Scientist: A histidine sits on a strand of our target, a DUF3870 domain-containing protein from a Bacillota bacterium, just ahead of a pair of isoleucines.

The target sequence is: MPVGGRRVKTYYIVGDAQVASNNPIQQQYGAFFVGLEVNVHGHIIEASCNAILPLTRDFVRRLLVGRNINDIEEICADVDRYYHGSSQRTIIVALKDAHKKYSSKIASQREN

The starting antibody Fv is: VH: EVQLVESGGGLVQPGGSLRLSCATSGYGFELYVSHWMRQAPGKGLEWVAGIRPAFDVTSYADSVKGRFTISVDKSKNTLYLQMNSLRAEDTAVYYCARPVPIEDGGLLVNVIVWGQGTLVTVSS VL: DIQMTQSPSSLSASVGDRVTITCRASQDIKKSLNWYQQKPGKAPKLLIYYADNLLSGVPSRFSGSGSGTDYTLTISSLQPEDFATYYCQQDRGIRLTFGAGTKVEIK

Predicted starting complex, target first:
Amino acid sequence: MPVGGRRVKTYYIVGDAQVASNNPIQQQYGAFFVGLEVNVHGHIIEASCNAILPLTRDFVRRLLVGRNINDIEEICADVDRYYHGSSQRTIIVALKDAHKKYSSKIASQREN
Amino acid sequence: EVQLVESGGGLVQPGGSLRLSCATSGYGFELYVSHWMRQAPGKGLEWVAGIRPAFDVTSYADSVKGRFTISVDKSKNTLYLQMNSLRAEDTAVYYCARPVPIEDGGLLVNVIVWGQGTLVTVSS
Amino acid sequence: DIQMTQSPSSLSASVGDRVTITCRASQDIKKSLNWYQQKPGKAPKLLIYYADNLLSGVPSRFSGSGSGTDYTLTISSLQPEDFATYYCQQDRGIRLTFGAGTKVEIK
Repeated sequence: MPVGGRRVKTYYIVGDAQVASNNPIQQQYGAFFVGLEVNVHGHIIEASCNAILPLTRDFVRRLLVGRNINDIEEICADVDRYYHGSSQRTIIVALKDAHKKYSSKIASQREN
Repeated sequence: EVQLVESGGGLVQPGGSLRLSCATSGYGFELYVSHWMRQAPGKGLEWVAGIRPAFDVTSYADSVKGRFTISVDKSKNTLYLQMNSLRAEDTAVYYCARPVPIEDGGLLVNVIVWGQGTLVTVSS
Repeated sequence: DIQMTQSPSSLSASVGDRVTITCRASQDIKKSLNWYQQKPGKAPKLLIYYADNLLSGVPSRFSGSGSGTDYTLTISSLQPEDFATYYCQQDRGIRLTFGAGTKVEIK
């Protein structure tokens, strides 16, 4: 969020997953991604992905914004419970990859 | 800037029902989890229920599951707790609370903001 | 559910004393821990978020530390207005849990 024209410090990370060759995401993009804007504590400010359907992109955003990426188990449980498409496992893999990247590249900075 | 105001508390007999309301303002009500907490007289704080407005995902403490229902009305920025089959041990001050994104030290962080509380007394 | 074991349950101290309150989680909560102060008849007030971040406006005599399962709130020099009950609270996910509280009494 902008505050009086000054930038609030956030980071952008991308979680990746390989998709099956007959999956429309693979045919268009080669892989599935979830992009997250996070703060140093893992709070998710904004989220998007490269799914073809706008409805799917909105589902992912609504699932993720306001959560903490450190709650990866609960996040993935909600995907498992509420997302019933062929990309379910792919979304989960991408989210776990994003969590790994957050942990290794961003969380270490708050440790100083 | 975010304020939470509870209402609907009162005296009720065991087995009775009450509905608590929490009027809220400010950013993020439709995105962030909202909670009900409670504190029985002379006791510690207890989480009661939470709702994530995306997909109306709810969760309840075991002590209230099946008796209480948390809900939101996004158009009115209002959180509700419907309490049925009330028991004496449900006597408490009930608080609504939710995380609010704030800027603190140049970072955007979530902090939990609490209402002032509303008293529910379950007694014969 | 993540259990939070807070100790001591109460303590008495003099103005100027260093006070330490501890909280142990039943599993690694990755610093997702808040500290609250509650005075009689009032809602809890946040002091510390993410284990060790002092909320702006909270006096600097308050500090938090810890990681993994073990967390500590410290008041470096107790003041008369610090008479209160203190709670730790974890916020991993939607289900929150609180420590049982520590009542701080001034001698």

Colleague: Numbering runs sequentially along each chain, so that is target His43. All structures and changes in binding here are computed, not measured. Each trial is compared with the template, the best design so far.

Scientist: What comes of VH glutamate 103 to methionine with VH glycine 106 to arginine?

Colleague: The pair ranks lower, so the start remains the template. These CDR-H3 mutations remove a negative charge and add a positive one, but neither design docks reliably enough for contacts to explain the result.

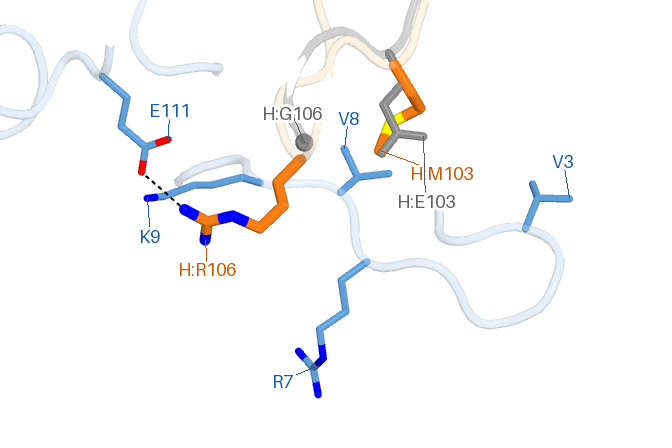
VH glutamate 103 to methionine and glycine 106 to arginine near target Val8 and Lys9, with old side chains gray, new ones orange and target residues blue. Here and below, any dashes link polar atoms that lie close in one sampled model; the discussion ignores those that don't recur across predictions.

Scientist: And VH tyrosine 27 to asparagine with VH leucine 108 to valine?

Colleague: The calculation disfavors them, and both are dropped. They shrink side chains in CDR-H1 and CDR-H3, but the placement stays too uncertain to say why that matters.

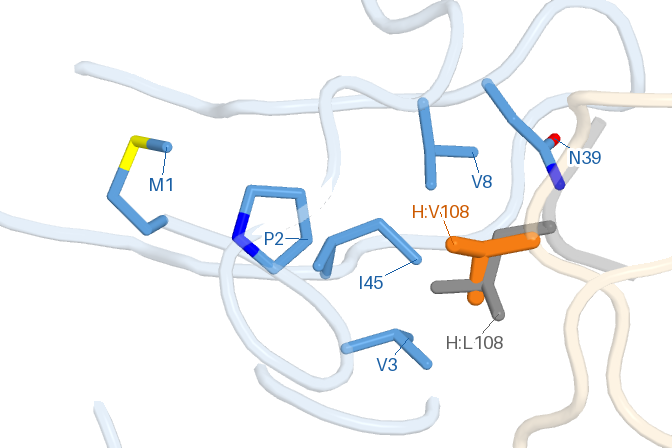
VH leucine 108 to valine near target Val8, Asn39 and Ile45.

Scientist: How about VH proline 99 to leucine with VL tyrosine 50 to asparagine?

Colleague: That ranks far higher and becomes the template. A well-defined complex now appears. VL Asn50, in CDR-L2, rests against target His41 and hydrogen-bonds to His43, with a backbone hydrogen bond to Arg110. VH Leu99 only grazes target Gly66, though losing proline might let CDR-H3 reshape. Either mutation could be responsible.

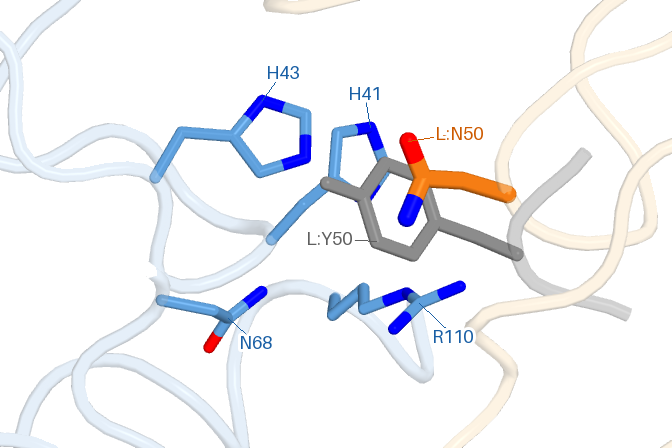
VL tyrosine 50 to asparagine near target His41, His43 and Arg110.

Scientist: What about VH valine 57 to alanine with VL arginine 92 to lysine?

Colleague: Both are favored as a pair and carried forward. VH Ala57, in CDR-H2, meets target Tyr82 as valine does. In CDR-L3, VL Lys92 keeps arginine's hydrogen bond to the target Asn70 backbone and its salt bridge to Asp71, and adds a bridge to Glu73. Lysine may fit this acidic patch better, although the alanine could also contribute.

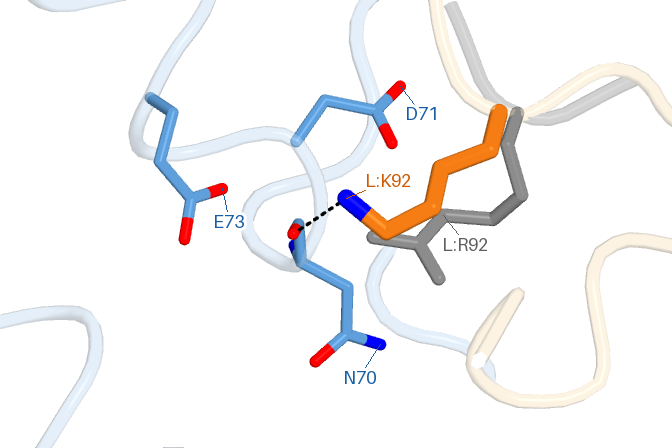
VL arginine 92 to lysine near target Asn70, Asp71 and Glu73.

Scientist: Suppose we take VH tyrosine 32 to glutamate and VL lysine 92 to isoleucine.

Colleague: The design ranks far lower, and the template stays. In the template, VH Tyr32 of CDR-H1 lies against target Val65 and Gly66, while VL Lys92 pairs with the acids. The variant has no dependable placement, plausibly because it puts charge on a nonpolar patch and takes it from a charged one.

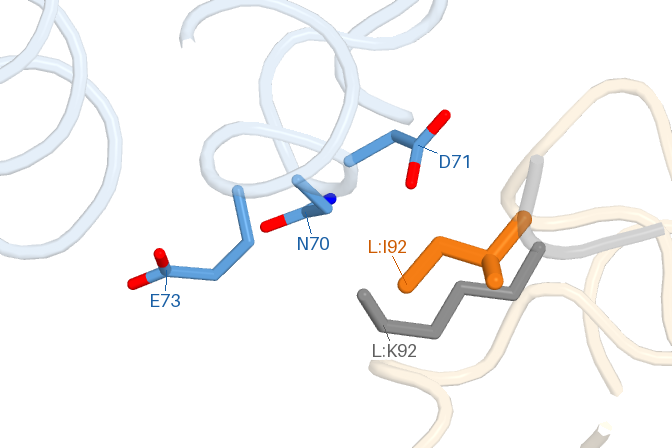
VL lysine 92 to isoleucine near target Asn70, Asp71 and Glu73.

Scientist: What happens with VL asparagine 50 to tyrosine and VL lysine 92 to arginine?

Colleague: These reversions are disfavored and not kept. VL Tyr50 leans on target His41 and Arg110 but lacks asparagine's hydrogen bonds, and VL Arg92 bridges to Asp71 without Glu73. Elsewhere, VH Leu107 leaves target Lys9 and VL Lys30 leaves Asn70. Extra bulk seems a poor exchange for those polar contacts.

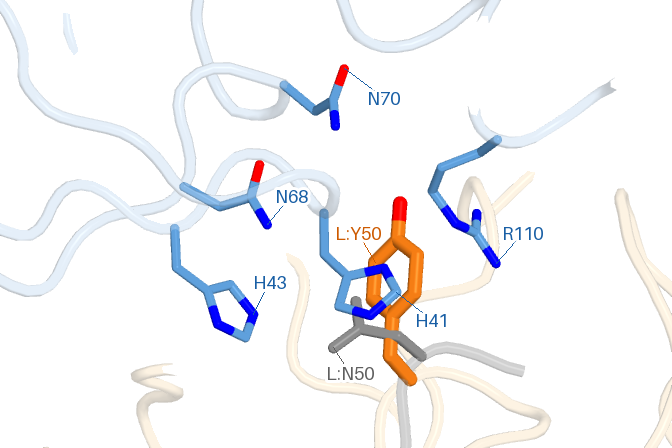
VL asparagine 50 to tyrosine near target His41, His43 and Arg110.

Scientist: And VH arginine 52 to threonine with VL isoleucine 94 to lysine?

Colleague: They are strongly disfavored, so we keep the template. There, VH Arg52 of CDR-H2 forms a salt bridge with target Glu74 and lies against Arg67 despite their like charges, while VL Ile94 makes a backbone hydrogen bond to Glu74. The variant cannot be placed with confidence, so a nearby lysine apparently does not make up for the arginine.

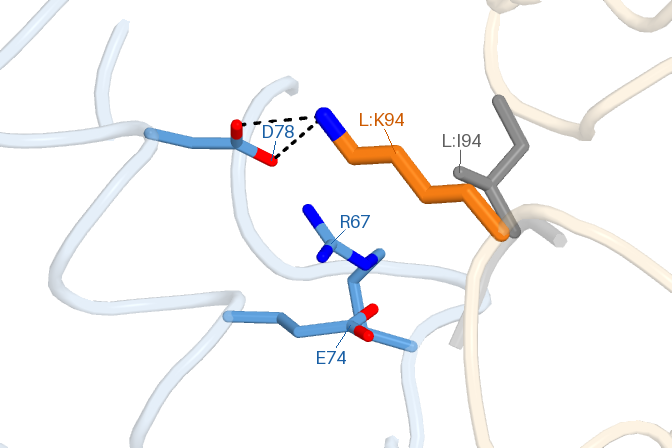
VL isoleucine 94 to lysine near target Arg67, Glu74 and Asp78.

Scientist: How does VH glycine 106 to leucine fare with VL asparagine 50 to arginine?

Colleague: Far lower in rank, and neither is adopted. VH Leu106 preserves the backbone hydrogen bond with target Lys9, but neighboring VH Leu107 loses Lys9 and Asn39. VL Arg50 bonds to the target His41 backbone, gives up His43 and brings positive charge close to Arg110. That repulsion may outweigh gains elsewhere, such as VL Lys30 bridging to target Glu73.

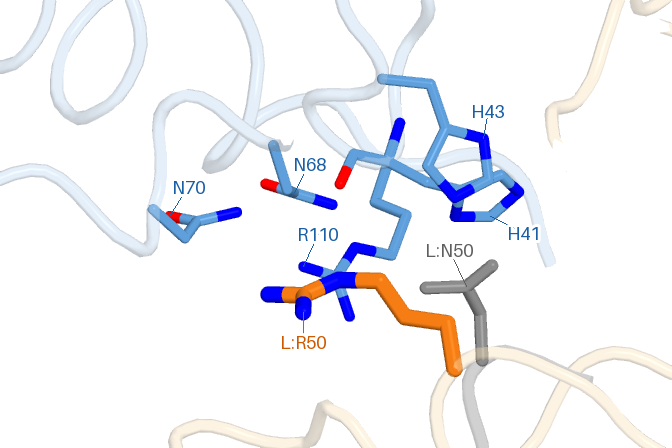
VL asparagine 50 to arginine near target His41, His43 and Arg110.

Scientist: What about VH tyrosine 32 to isoleucine with VH alanine 57 to leucine?

Colleague: The calculation disfavors this heavily, leaving the template unchanged. VH Tyr32's fit on target Val65 and Gly66, and VH Ala57's on Tyr82, give way to an uncertain complex. A flat ring may suit the exposed glycine backbone, or leucine may crowd Tyr82; the pair cannot tell us which.

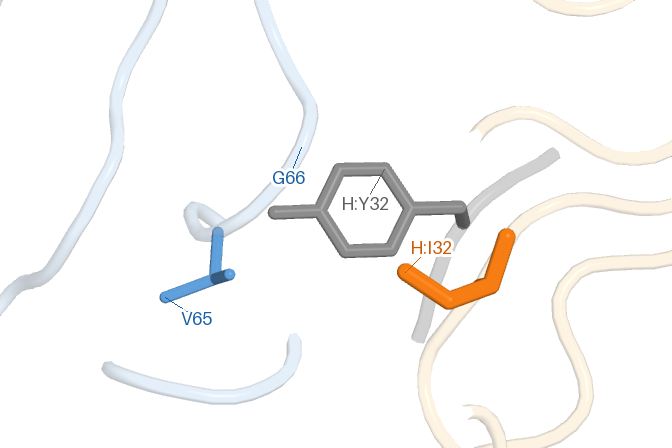
VH tyrosine 32 to isoleucine near target Val65 and Gly66.

Scientist: And VH alanine 54 to tryptophan with VL lysine 92 to threonine?

Colleague: That ranks lower and is set aside. VH Trp54, in CDR-H2, still touches target Arg62 but loses alanine's backbone hydrogen bond to it. Short, neutral VL Thr92 merely brushes target Asp71, without lysine's salt bridges or its bond to Asn70. VL Gly93 also loses its backbone bond to Asp71.

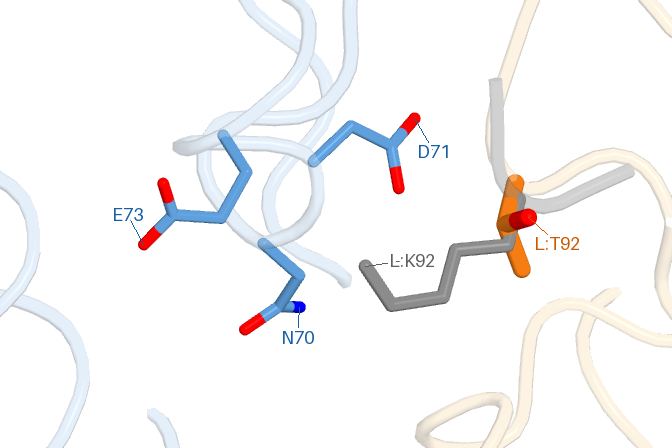
VL lysine 92 to threonine near target Asn70, Asp71 and Glu73.

Scientist: What does VH arginine 52 to methionine do alongside VH leucine 108 to isoleucine?

Colleague: It drops far below the template, which stands. No trustworthy complex emerges. Methionine cannot replace VH Arg52's salt bridge to target Glu74. VH Leu108 nestles against target Val8 and Ile45 with a backbone hydrogen bond to Asn39, and branching nearer the backbone might disturb that fit.

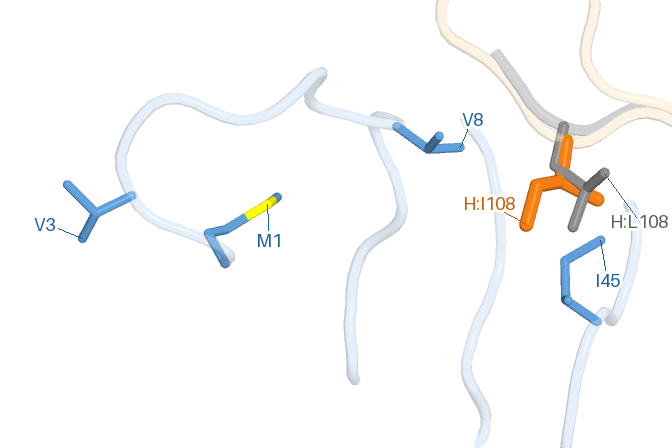
VH leucine 108 to isoleucine near target Val8 and Ile45.

Scientist: How about VH asparagine 110 to tyrosine with VL asparagine 53 to alanine?

Colleague: This is favored and becomes the template. VH Tyr110, in CDR-H3, retains the packing and backbone hydrogen bond at target His43. It also spreads over Ile44, Ile45 and Gly66, hydrogen-bonding to the backbones of Ile44 and Gly66. VL Ala53 gives up a hydrogen bond to target His41, while VH Tyr32 loses Val65 and VH Leu107 loses Asn39. The ring and its hydroxyl probably repay those losses, though tyrosine is not tested alone.

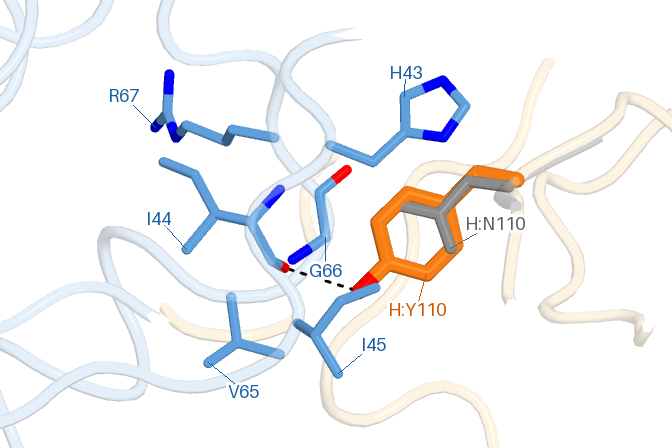
VH asparagine 110 to tyrosine near target His43, Ile44, Ile45 and Gly66.

Scientist: And VH leucine 31 to methionine with VH tyrosine 110 to glutamate?

Colleague: The result ranks much lower and is discarded. VH Met31 shifts from target Arg62 to Val65. VH Glu110 still reaches target His43, Ile45 and Gly66, but loses Ile44 and tyrosine's additional hydrogen bonds; a carboxylate normally cannot donate to backbone carbonyls. VL Lys92 also lets go of target Asn70 and Glu73.

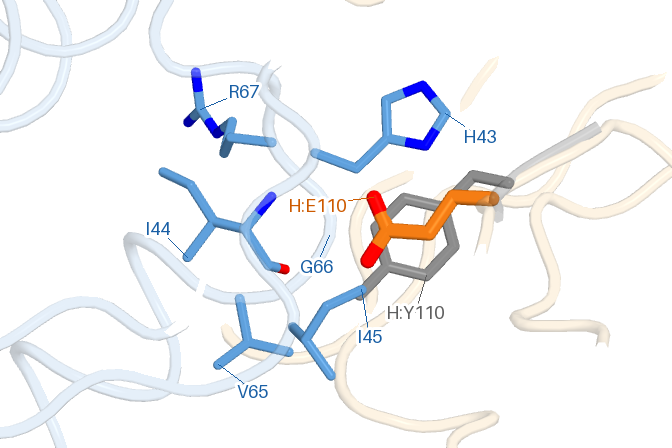
VH tyrosine 110 to glutamate near target His43, Ile44, Ile45 and Gly66.

Scientist: What of VH tyrosine 110 to asparagine with VL asparagine 50 to tyrosine?

Colleague: That swap is sharply disfavored, and the template holds. VH Asn110 retreats to target His43 alone, and VL Tyr50 touches only His41. VL Lys92 again loses its partners, although VH Tyr32 regains target Val65. Which site receives the aromatic ring appears to matter.

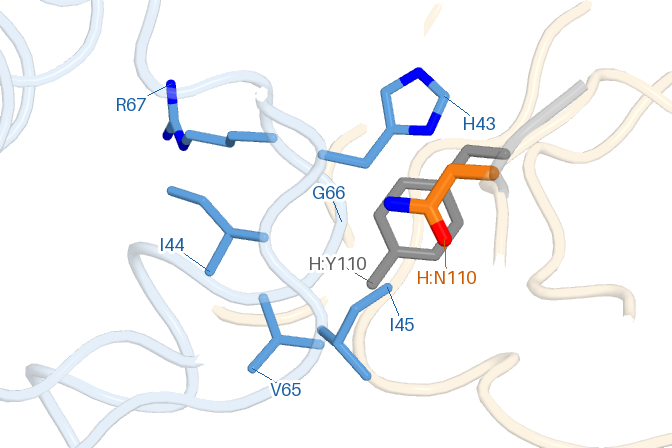
VH tyrosine 110 to asparagine near target His43, Ile44, Ile45 and Gly66.

Scientist: On this template, what about VL asparagine 50 to tyrosine with VL lysine 92 to arginine?

Colleague: It ranks lower here too, so neither is kept. VL Arg92 now bridges to both target Asp71 and Glu73, whereas this template's lysine reaches only Glu73. But VL Tyr50 forfeits the hydrogen bonds to target His43 and Arg110, and VL Lys31 leaves Arg110. That points toward position 50 as the likelier cost.

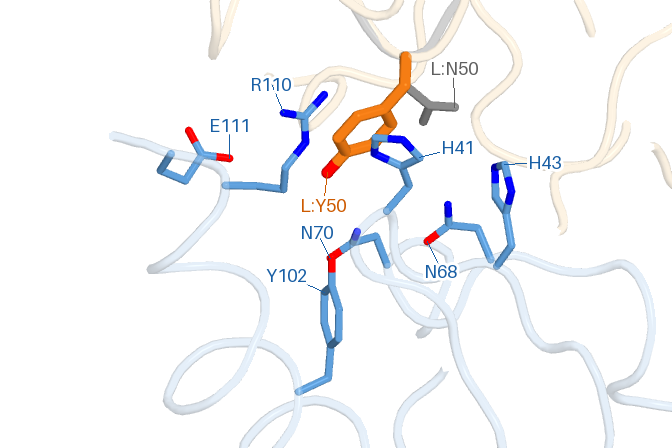
VL asparagine 50 to tyrosine near target His41, His43 and Arg110.

Scientist: And VL tyrosine 49 to phenylalanine with VL aspartate 52 to alanine?

Colleague: The calculation disfavors them, and the template is retained. At framework position 49, either ring only skims the target. VL Ala52 loses the salt bridge to target Arg110, and VL Asn50's bond to that arginine goes too, as do VL Lys92's bond to Asn70 and VL Ile94's packing on Glu74. The missing negative charge is the more plausible cause.

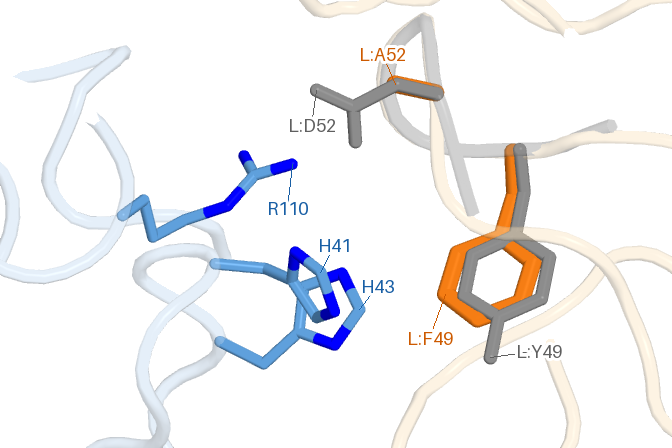
VL tyrosine 49 to phenylalanine and aspartate 52 to alanine near target His41, His43 and Arg110.

Scientist: Which design is best overall?

Colleague: The template carrying VH Ala57, Leu99 and Tyr110 with VL Asn50, Ala53 and Lys92. It ranks far above the start, with a confidently predicted interface.

Its sequence is: VH: EVQLVESGGGLVQPGGSLRLSCATSGYGFELYVSHWMRQAPGKGLEWVAGIRPAFDATSYADSVKGRFTISVDKSKNTLYLQMNSLRAEDTAVYYCARLVPIEDGGLLVYVIVWGQGTLVTVSS VL: DIQMTQSPSSLSASVGDRVTITCRASQDIKKSLNWYQQKPGKAPKLLIYNADALLSGVPSRFSGSGSGTDYTLTISSLQPEDFATYYCQQDKGIRLTFGAGTKVEIK

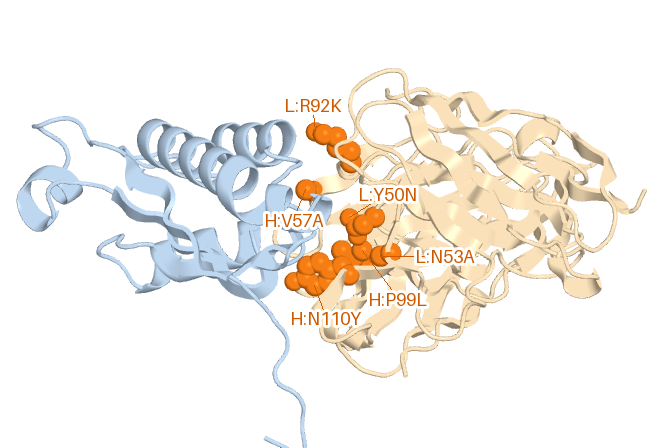
The whole final complex, with the target pale blue, the binder pale orange and side chains that differ from the start as orange spheres.

Scientist: So what does this target want from a binder?

Colleague: Every mutation comes paired, so individual preferences are inferences. Around target His43, the predictions favor tyrosine at VH 110, covering Ile44, Ile45 and Gly66, and a small polar asparagine at VL 50. Target Arg110 suits an aspartate at VL 52, while the acidic stretch from Asp71 to Glu74 suits lysine at VL 92 and arginine at VH 52.

Nonpolar contacts complete the modelled interface: VH Leu108 on target Val8 and Ile45, VH Tyr32 on Gly66, and VH Phe55, never varied, against Phe59, Arg62, Leu63 and Tyr82. Small alanines sit beside it at VH 54 and 57.

The predictions argue against large side chains at VL 50 and VH 54 or 57, against trading away the tyrosines at VH 32 and 110, and against neutralizing VH 52, VL 52 or VL 92.